The starting design is an antibody Fv set against the small ribosomal subunit protein bS6 of Candidatus Gottesmanbacteria, with both of its variable domains, VH and VL, at the interface. The structures and binding changes described here are all computed from predicted interfaces, and none is measured.

Target: MRTYELMVVAKPDFPVDDEARRKSLVQDLVGEGVSVDTISVVGKKRLAYEIKKQTEGVYLLATLTGQSIKNAEIQKRANVNASVLRFLLIIKH

Starting design: VH: QVQLVESGGGLVQPGGSLRLSCAASGFTISDAIMSWVRQAPGKGLEWVSAIGNKGGNTYYADSVKGRFTISRDNSKNTLYLQMNSLRAEDTAVYYCARLEDYGINEPTLDVWGQGTLVTVSS VL: QSALTQPASVSGSPGQSITISCTGTSSDVRYLNQVSWYQQHPGKAPKLMIYGVSNRPSGVSNRFSGSKSGNTASLTISGLQAGDEADYYCSSINIFELTTVFGTGTKVEIK

Co-folded model of the target and the binder:
Amino acid sequence: MRTYELMVVAKPDFPVDDEARRKSLVQDLVGEGVSVDTISVVGKKRLAYEIKKQTEGVYLLATLTGQSIKNAEIQKRANVNASVLRFLLIIKH
Amino acid sequence: QVQLVESGGGLVQPGGSLRLSCAASGFTISDAIMSWVRQAPGKGLEWVSAIGNKGGNTYYADSVKGRFTISRDNSKNTLYLQMNSLRAEDTAVYYCARLEDYGINEPTLDVWGQGTLVTVSS
Amino acid sequence: QSALTQPASVSGSPGQSITISCTGTSSDVRYLNQVSWYQQHPGKAPKLMIYGVSNRPSGVSNRFSGSKSGNTASLTISGLQAGDEADYYCSSINIFELTTVFGTGTKVEIK
């Protein structure tokens, strides 16, 4: 089991105040076998460039525990999620 | 199809100025993120500058900040690089390139021009 | 300045496989999350060969494959051909600052 951090940048209209919606967004990206330990709302920030017609995004920072979280699998799920603008997966160690 | 053509390179003395042009065809330049990348003779690729889609933010390598300005004229579908206070170290072939998102987190320089040579020499 | 480190040259015989490495510093893990590879023949512009670590654009031979392990990305060319003699550059972009970093470049030679 390893620990990871996942930054998710969502569309600005994503309902970040809804804890269940935050959890389901992150869980959907990482898959059923990954424990989503915490999710923090970092805030709304300007994007470096326009993505999906958005100039801003809402940043979520999640901590994860799993055996082998693959960037490629998150990529596949993010590509079909209309709310996701960007993500960054980091192994904590 | 999609094409980028650079022009405006040449010989210039240190301290001089030069403006490069990059004419785009087959796509609308304002919808794309555009970059300048240079290559000194016999050396590797070095990123120089980028301009965001829809005419927004500009970004520069530390080695050119304050001296170079990236811009575009959407009515002419053309990207520019204004180079001031040129130094010998700026001698290179300058390429313009389109940065395209092939998927979330996959921005990629997918279309390149053939380059224009800038020589800075006494 | 930060650059991605590549071997200066790699050589192989026709029909063989070679691998080109691309290593960031230990503190630059973010630059290697999404890696692209470019091929450049003498006097020509770079051509995109691999994006997103391992994806081939349309028209690029399946002899080219990419992978990543830790802070090192790799380009593998199988079935080496004379047309593969070129310089190869890896590249990564900081998607938060739109800054691009290129590798130091690798000359592939067919012996």
């Amino acid at each position: 089991m390893r620990t990871y951090e996942l930054m998710v940048v969502a569309k600005p209209d994503f309902p970040v105040d809804d804890e269940a919606r935050r959890k389901s967004l992150v869980q959907d990206l990482v898959g059923e076998g990954v424990s989503v330990d915490t999710i923090s709302v970092v805030g709304k920030k300007r994007l470096a460039y326009e993505i999906k017609k958005q100039t801003e995004g809402v940043y979520l920072l999640a901590t994860l525990t799993g055996q082998s979280i693959k960037n490629a699998e998150i990529q596949k799920r993010a590509n079909v999620n209309a709310s996701v603008l960007r993500f960054l997966l980091i192994i904590k160690h | 199809q999609v094409q980028l053509v650079e022009s405006g390179g040449g010989l210039v003395q240190p301290g001089g100025s030069l403006r490069l042009s990059c004419a785009a065809s087959g796509f609308t330049i304002s919808d794309a993120i555009m970059s300048w990348v240079r290559q000194a003779p016999g050396k590797g690729l070095e990123w120089v500058s980028a301009i965001g889609n829809k005419g927004g933010n500009t970004y520069y390598a530390d080695s050119v900040k304050g001296r170079f300005t990236i811009s575009r004229d959407n009515s002419k579908n053309t990207l520019y690089l204004q180079m001031n206070s040129l130094r010998a170290e700026d001698t290179a072939v300058y390429y313009c390139a389109r940065l395209e998102d092939y998927g979330i987190n996959e921005p990629t320089l997918d279309v390149w021009g053939q380059g224009t040579l800038v020589t800075v020499s006494s | 300045q930060s650059a991605l480190t590549q071997p200066a040259s790699v050589s192989g015989s026709p029909g063989q496989s070679i691998t080109i490495s691309c290593t960031g510093t230990s503190s630059d893990v973010r630059y290697l999350n999404q890696v692209s590879w470019y091929q450049q023949h003498p006097g020509k512009a770079p051509k995109l060969m691999i994006y997103g670590v391992s994806n081939r654009p349309s028209g690029v031979s399946n002899r080219f494959s990419g992978s990543k392990s830790g802070n090192t990305a790799s380009l593998t060319i199988s079935g080496l051909q004379a047309g593969d003699e070129a310089d190869y550059y890896c590249s990564s972009i900081n998607i938060f600052e739109l800054t691009t970093v290129f590798g130091t470049g690798t000359k592939v030679e067919i012996k």

Residues are numbered sequentially along each chain. Binder residues carry the label VH or VL, and unlabelled residues belong to the target. CDR-H3 lies against the target strand running from Leu85 to Leu88 and reaches the helix bearing Gln75 and Asn79. CDR-H1 and CDR-H2 meet the loop containing Ala48, Tyr49 and Glu50, while CDR-L3 spans loop and strand.

The first step is VH N105I, in CDR-H3, where the asparagine rests against Phe87 and hydrogen-bonds to its backbone. The substitution is predicted to weaken binding severely. The Fv can no longer be placed reliably on the target, probably because isoleucine has no polar group to offer that backbone. The starting design stands.

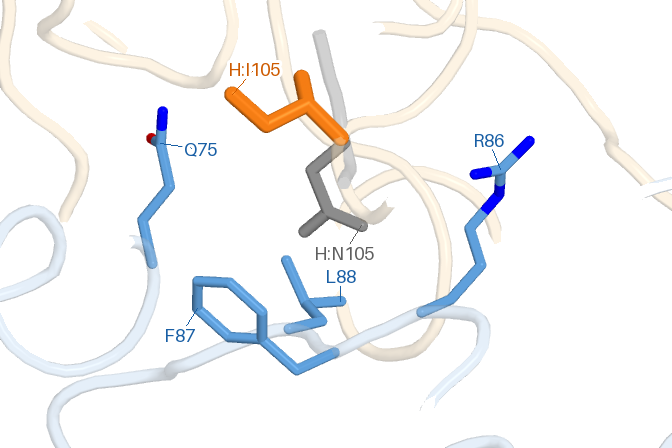
VH N105I beside target Gln75, Arg86, Phe87 and Leu88, with the old side chain gray, the new one orange and target residues blue. These views use one predicted model apiece and draw its polar contacts as dashes; the discussion ignores those that don't recur across predictions.

Step 2 combines VH G52L/Y59R with VL I95V/F96I. In CDR-H2, VH Gly52 grazes Tyr49 and VH Tyr59 hydrogen-bonds to the Ala48 backbone. In CDR-L3, VL Ile95 lies against Arg86, and VL Phe96 against Leu88 and the target's own Tyr59. Predicted affinity decreases. VH Leu52 reaches Ala48 and VL Val95 keeps Arg86, but VH Arg59 finds no lasting partner and VL Ile96 only brushes Val9. Losing either aromatic ring could account for the decline, and the set is discarded.

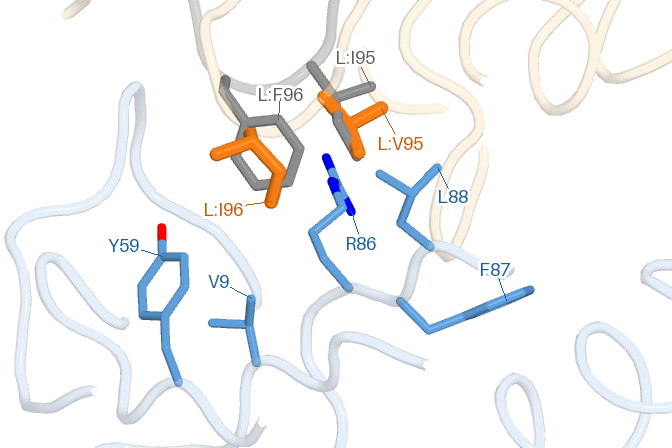
VL I95V/F96I near target Val9, Tyr59, Arg86 and Leu88.

In step 3, VH N57I/D101Y accompanies VL N33V/L98T. VH Asn57 hydrogen-bonds to the Ala48 backbone, VH Asp101 forms a salt bridge with Arg86, VL Asn33 sits at the fringe of Asn71, Leu88 and Leu89, and VL Leu98 leans on Tyr49. The combination is computed to be highly unfavorable and is dropped. No dependable binding arrangement emerges. Removing a hydrogen-bonding amide and a paired charge together is a plausible cause, though their shares cannot be separated.

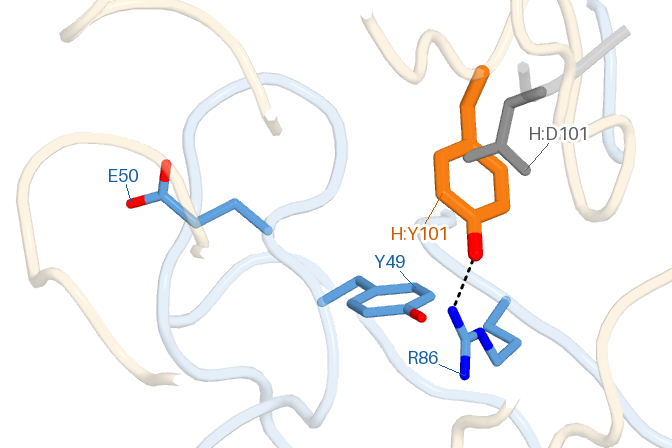
VH D101Y with target Tyr49, Glu50 and Arg86.

Step 4 introduces VH N57L/Y59V/D101Y/G103H. This covers the side chains bonded to the Ala48 backbone, the aspartate paired with Arg86, and a CDR-H3 glycine in faint contact with Gln75, Asn79 and Arg86. Predicted affinity falls steeply, so nothing is kept. The position of the Fv is again uncertain. The new residues cannot reproduce the old polar links, and histidine may also crowd the space that glycine leaves open.

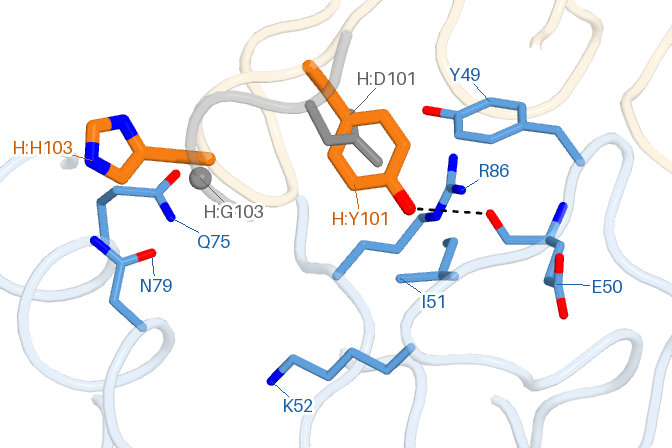
VH D101Y/G103H amid target Tyr49, Gln75, Asn79 and Arg86.

Step 5 is VH I104V. The isoleucine nestles among Ala78, Val84, Leu85, Arg86 and Phe87, while its backbone hydrogen-bonds to Gln75 and Asn79. The substitution is predicted to strengthen binding, giving a new best design so far. Valine keeps those bonds and its contacts with Ala78, Arg86 and Phe87, but lets go of Val84 and Leu85, and VL Ile95 gains a backbone hydrogen bond to Tyr49. The shorter side chain may let the Fv seat more comfortably, even though it touches less of the target.

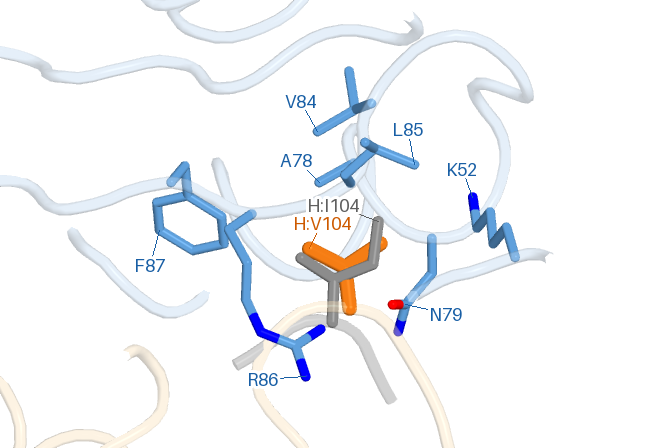
VH I104V among target Ala78, Asn79, Val84, Leu85, Arg86 and Phe87.

Step 6 applies VH G52M/V104F and VL I95Y/L98M to that design. VH Gly52 and VL Leu98 flank Tyr49, the former only loosely. VH Val104 sits between helix and strand, and VL Ile95 touches Arg86 and bonds through its backbone to Tyr49 and Arg86. These substitutions are predicted to diminish binding greatly and are set aside. The complex has no trustworthy geometry. Overcrowding is a reasonable guess, especially from the new aromatic rings, but no single substitution can be blamed.

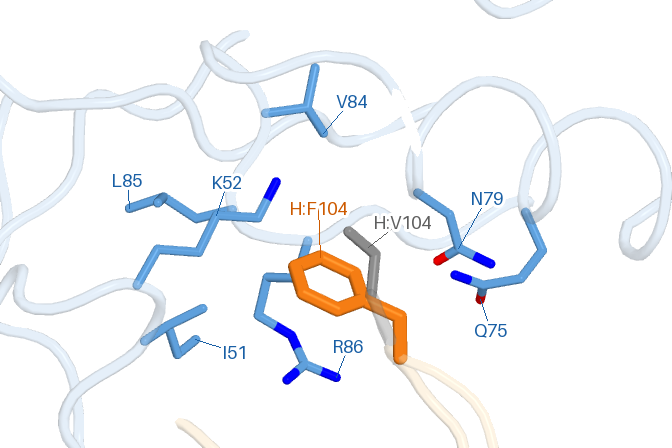
VH V104F near target Gln75, Asn79, Val84, Leu85 and Arg86.

In step 7, VH V104P revisits the valine between helix and strand, and VL V29A alters a CDR-L1 residue resting on Leu88. The pair is computed to be strongly unfavorable and is not retained. Proline touches Ala78 and Asn79 and keeps the bond to Gln75, but loses the bond to Asn79, perhaps because it has no backbone NH. It also leaves Arg86 and Phe87. VL Ala29 falls short of Leu88, and the hydrogen bonds from VH Tyr59 to Ala48 and from VL Ile95 to Arg86 disappear.

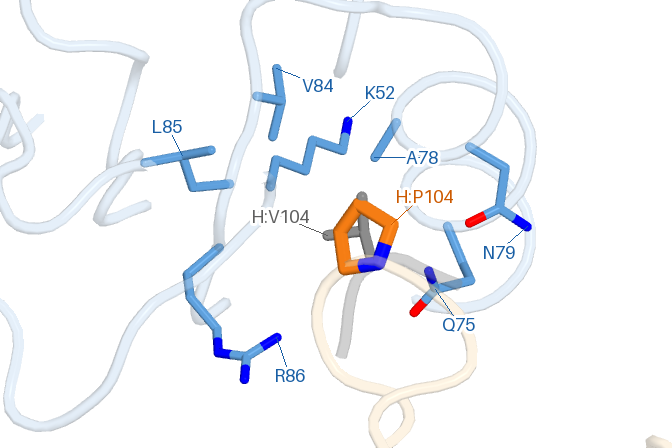
VH V104P with target Gln75, Ala78, Asn79 and Arg86.

Step 8 is VL F96W, at a ring that now lies against Arg86 and Leu88. Predicted affinity is essentially unchanged, and phenylalanine stays. Tryptophan extends the contact to Val9 and Phe87, and VL Asn33 settles against Asn71, but VL Ile95 loses its backbone bond to Arg86. The gains and the loss may cancel.

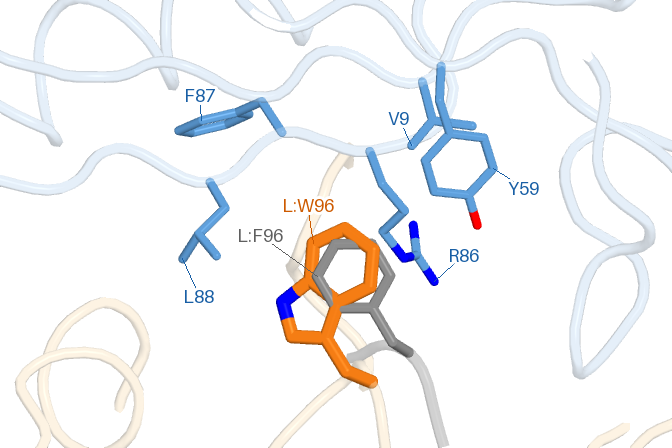
VL F96W beside target Val9, Arg86, Phe87 and Leu88.

Step 9 pairs VH D101E, at the salt bridge to Arg86, with VL E97N, at a CDR-L3 position without a persistent partner. Together they are predicted to boost binding, and both enter the best design so far. VH Glu101 preserves the salt bridge, VL Asn97 skims Tyr49, and VL Phe96 slips off Arg86. The longer acid may meet the arginine more easily, or removing an unpaired VL charge may help; the contacts do not settle which.

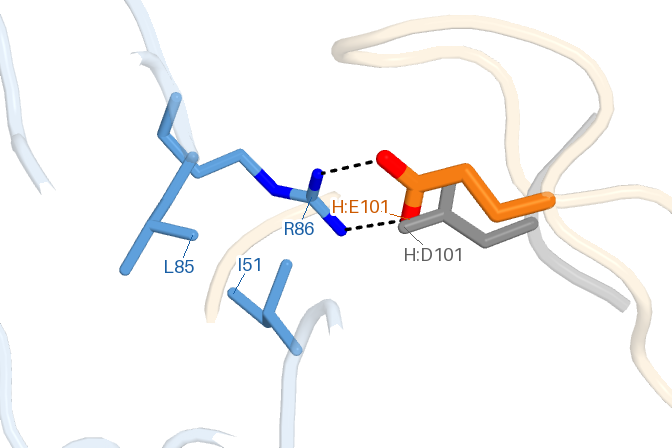
VH D101E with target Ile51, Leu85 and Arg86.

Step 10 joins VH D31F, at a CDR-H1 residue that stays clear of the target, to VL L98F, at the leucine on Tyr49. Predicted affinity decreases sharply, and neither is adopted. VH Phe31 finds no partner, while VL Phe98 still meets Tyr49. VH Lys54 gains a salt bridge with Glu50, but VH Tyr59 loses its bond to Ala48. The larger ring may disturb the fit around this loop, though the contacts hardly explain so large a loss.

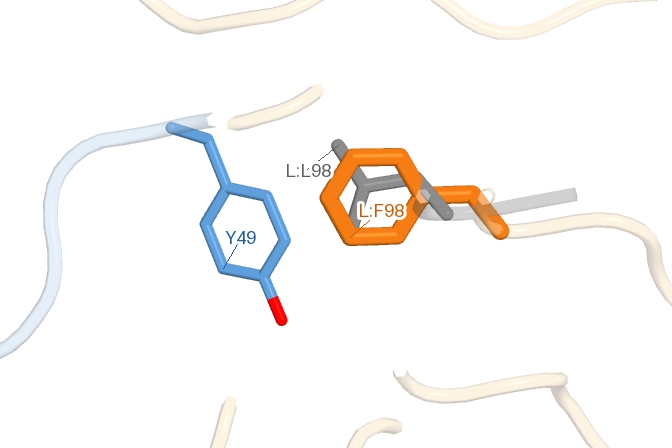
VL L98F next to target Tyr49.

Step 11, VH E101P, replaces the glutamate paired with Arg86. It is predicted to weaken binding markedly, so glutamate remains. Proline makes no sustained contact with the target. This lone substitution suggests that the salt bridge matters, although proline may also distort CDR-H3.

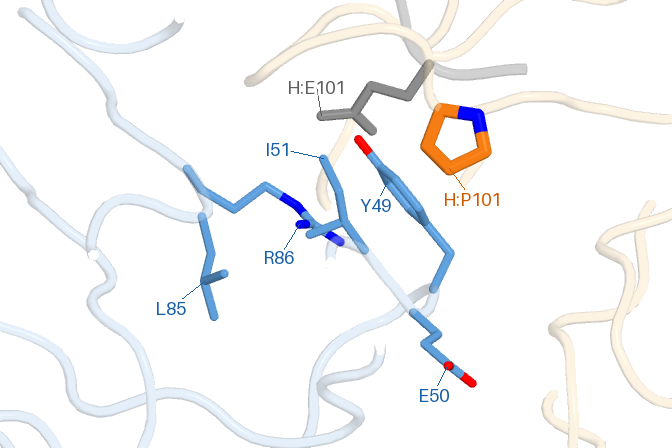
VH E101P near target Tyr49, Glu50 and Arg86.

Step 12 is VL F96Y/L98D. Here the phenylalanine touches Met7, and the leucine lies on Tyr49. The change is computed to be unfavorable and is not carried forward. The Fv shifts: VL Tyr96 meets Leu88, and VL Asp98 touches Ala48 and forms a salt bridge with Arg86. VH Tyr59 and VH Leu99 move against Tyr49, while VH Asn53 and VH Lys54 lose Glu50. The new charge pair apparently fails to repay the contacts given up.

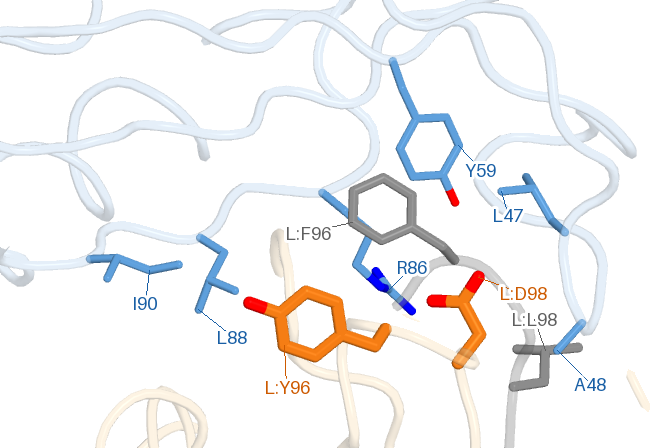
VL F96Y/L98D near target Ala48, Arg86 and Leu88, with the old binder overlaid on the new pose.

Step 13 brings together VH S30G/P107L and VL R30H/I95T. Neither VH residue engages the target consistently. VL Arg30 rests on Leu88, and VL Ile95 touches Arg86 and makes its backbone bonds to Tyr49 and Arg86. The set is predicted to diminish binding and is left behind. VH Gly30 remains unengaged, VH Leu107 reaches Tyr49 and VL His30 keeps Leu88, while VL Thr95 holds Arg86 but loses the bond to Tyr49. That loss may contribute, as may greater loop flexibility from adding glycine and removing proline.

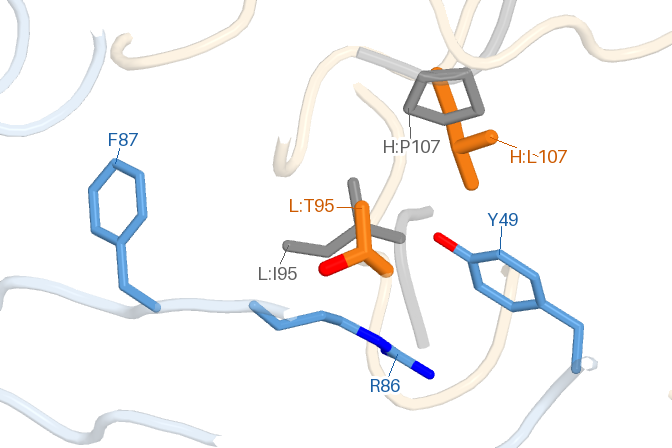
VL I95T and VH P107L with target Tyr49, Arg86 and Phe87.

Step 14 makes VH N53K/Y59F and VL R30V/L98I. VH Asn53 touches Glu50 and bonds to its backbone, VH Tyr59 bonds to the Ala48 backbone, VL Arg30 lies on Leu88, and VL Leu98 on Tyr49. Predicted affinity increases, and all four join the best design so far. VH Lys53 lies along Glu50, VH Phe59 rests on Ala48 and VL Ile98 keeps Tyr49. VL Val30 disengages, VH Lys54 leaves Glu50, and VL Phe96 returns to Arg86. Better nonpolar fit and a positive charge near Glu50 may outweigh the lost hydrogen bonds, but no substitution can be credited individually.

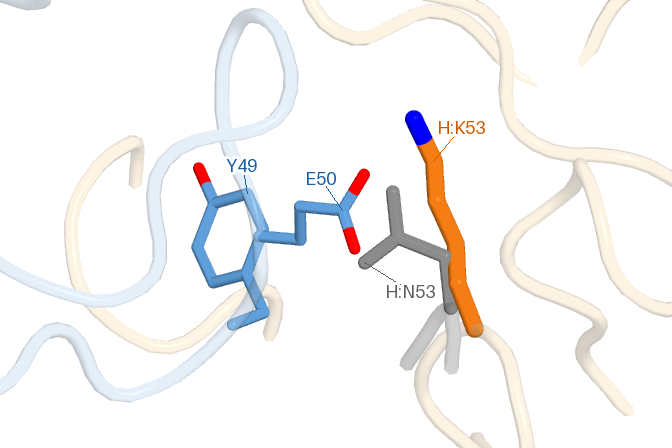
VH N53K beside target Tyr49 and Glu50.

In step 15, VH N105V replaces the asparagine bonded to the Phe87 backbone, and VL N33S one that grazes Asn71 and Leu88. This is computed to be very unfavorable, and both asparagines stay. The Fv cannot be positioned with any assurance. The likeness to step 1 points to VH position 105, since valine, like isoleucine, cannot make the side-chain hydrogen bond.

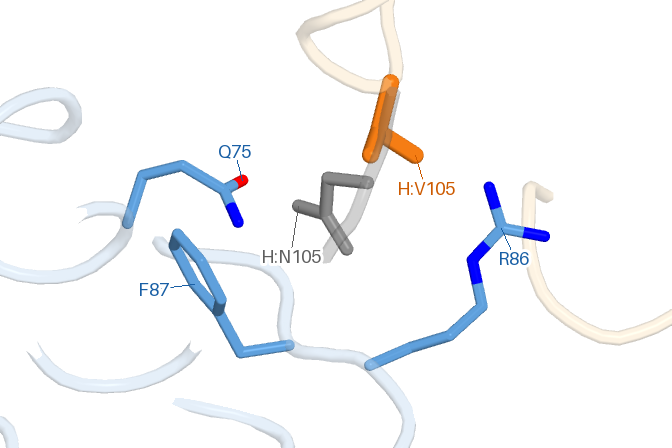
VH N105V with target Gln75, Arg86 and Phe87.

Step 16 couples VH F59G, at the ring on Ala48, with VL I98V, at the isoleucine on Tyr49. Binding is predicted to weaken greatly, and the pair is rejected. VL Val98 still touches Tyr49, but VH Gly59 scarcely reaches Ala48. VH Asn57 moves its hydrogen bond from Ala48 to Leu47, VH Lys53 gains a backbone bond to Glu50, and VL Ile95 loses its bonds to Tyr49 and Arg86. Removing so much bulk probably leaves the target loop poorly supported.

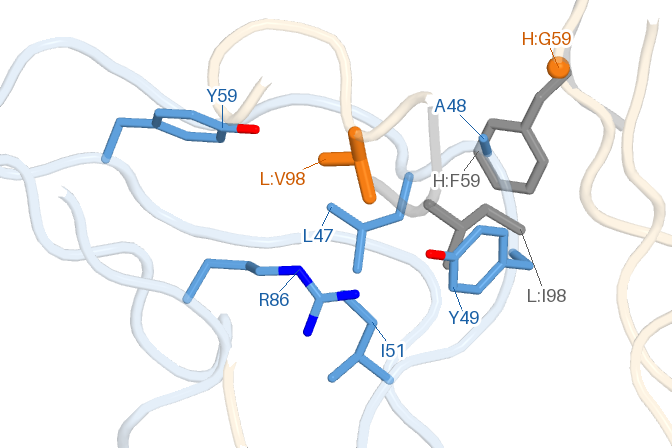
VH F59G and VL I98V near target Leu47, Ala48, Tyr49 and Arg86, with the old binder overlaid on the new pose.

The best design overall is that of step 14, carrying VH N53K/Y59F/D101E/I104V and VL R30V/E97N/L98I. Its interface is modelled with confidence, and its predicted binding is far stronger than that of the starting design.

Final design: VH: QVQLVESGGGLVQPGGSLRLSCAASGFTISDAIMSWVRQAPGKGLEWVSAIGKKGGNTFYADSVKGRFTISRDNSKNTLYLQMNSLRAEDTAVYYCARLEEYGVNEPTLDVWGQGTLVTVSS VL: QSALTQPASVSGSPGQSITISCTGTSSDVVYLNQVSWYQQHPGKAPKLMIYGVSNRPSGVSNRFSGSKSGNTASLTISGLQAGDEADYYCSSINIFNITTVFGTGTKVEIK

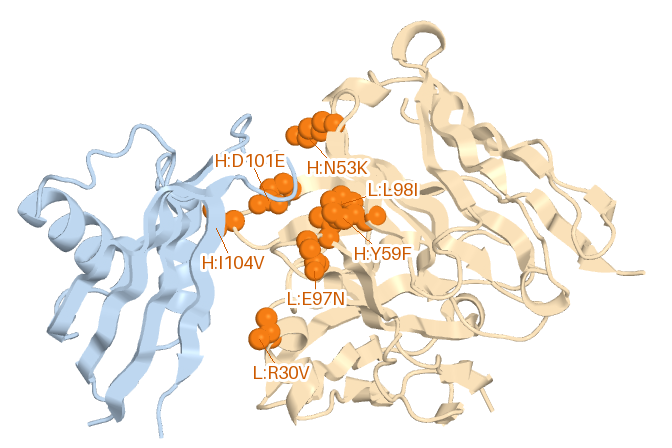
The whole final complex, with the target pale blue, the binder pale orange and side chains that differ from the start as orange spheres.

Against this target, the predictions favor a CDR-H3 anchored to the strand around Arg86 and the neighboring helix. That means an acid at VH 101 for Arg86, asparagine at VH 105 for the Phe87 backbone, and a compact branched residue at VH 104, preferably valine, whose backbone can bond to Gln75 and Asn79. VL Ile95 links Arg86 to Tyr49, and VL 96 suits phenylalanine, with tryptophan tolerated. At the target loop, the favored arrangement has VH Asn57 and an aromatic ring at VH 59 on Ala48, VH Lys53 beside Glu50, and VH Ile33 with isoleucine or leucine at VL 98 against Tyr49, although support for these comes from combined substitutions or from retained contacts. The predictions disfavor aliphatic residues at VH 105 and proline at VH 101, along with combinations that put proline or a bulky ring at VH 104 or strip the ring from VH 59. Added contact is no sure gain when it displaces the hydrogen bonds that position the Fv.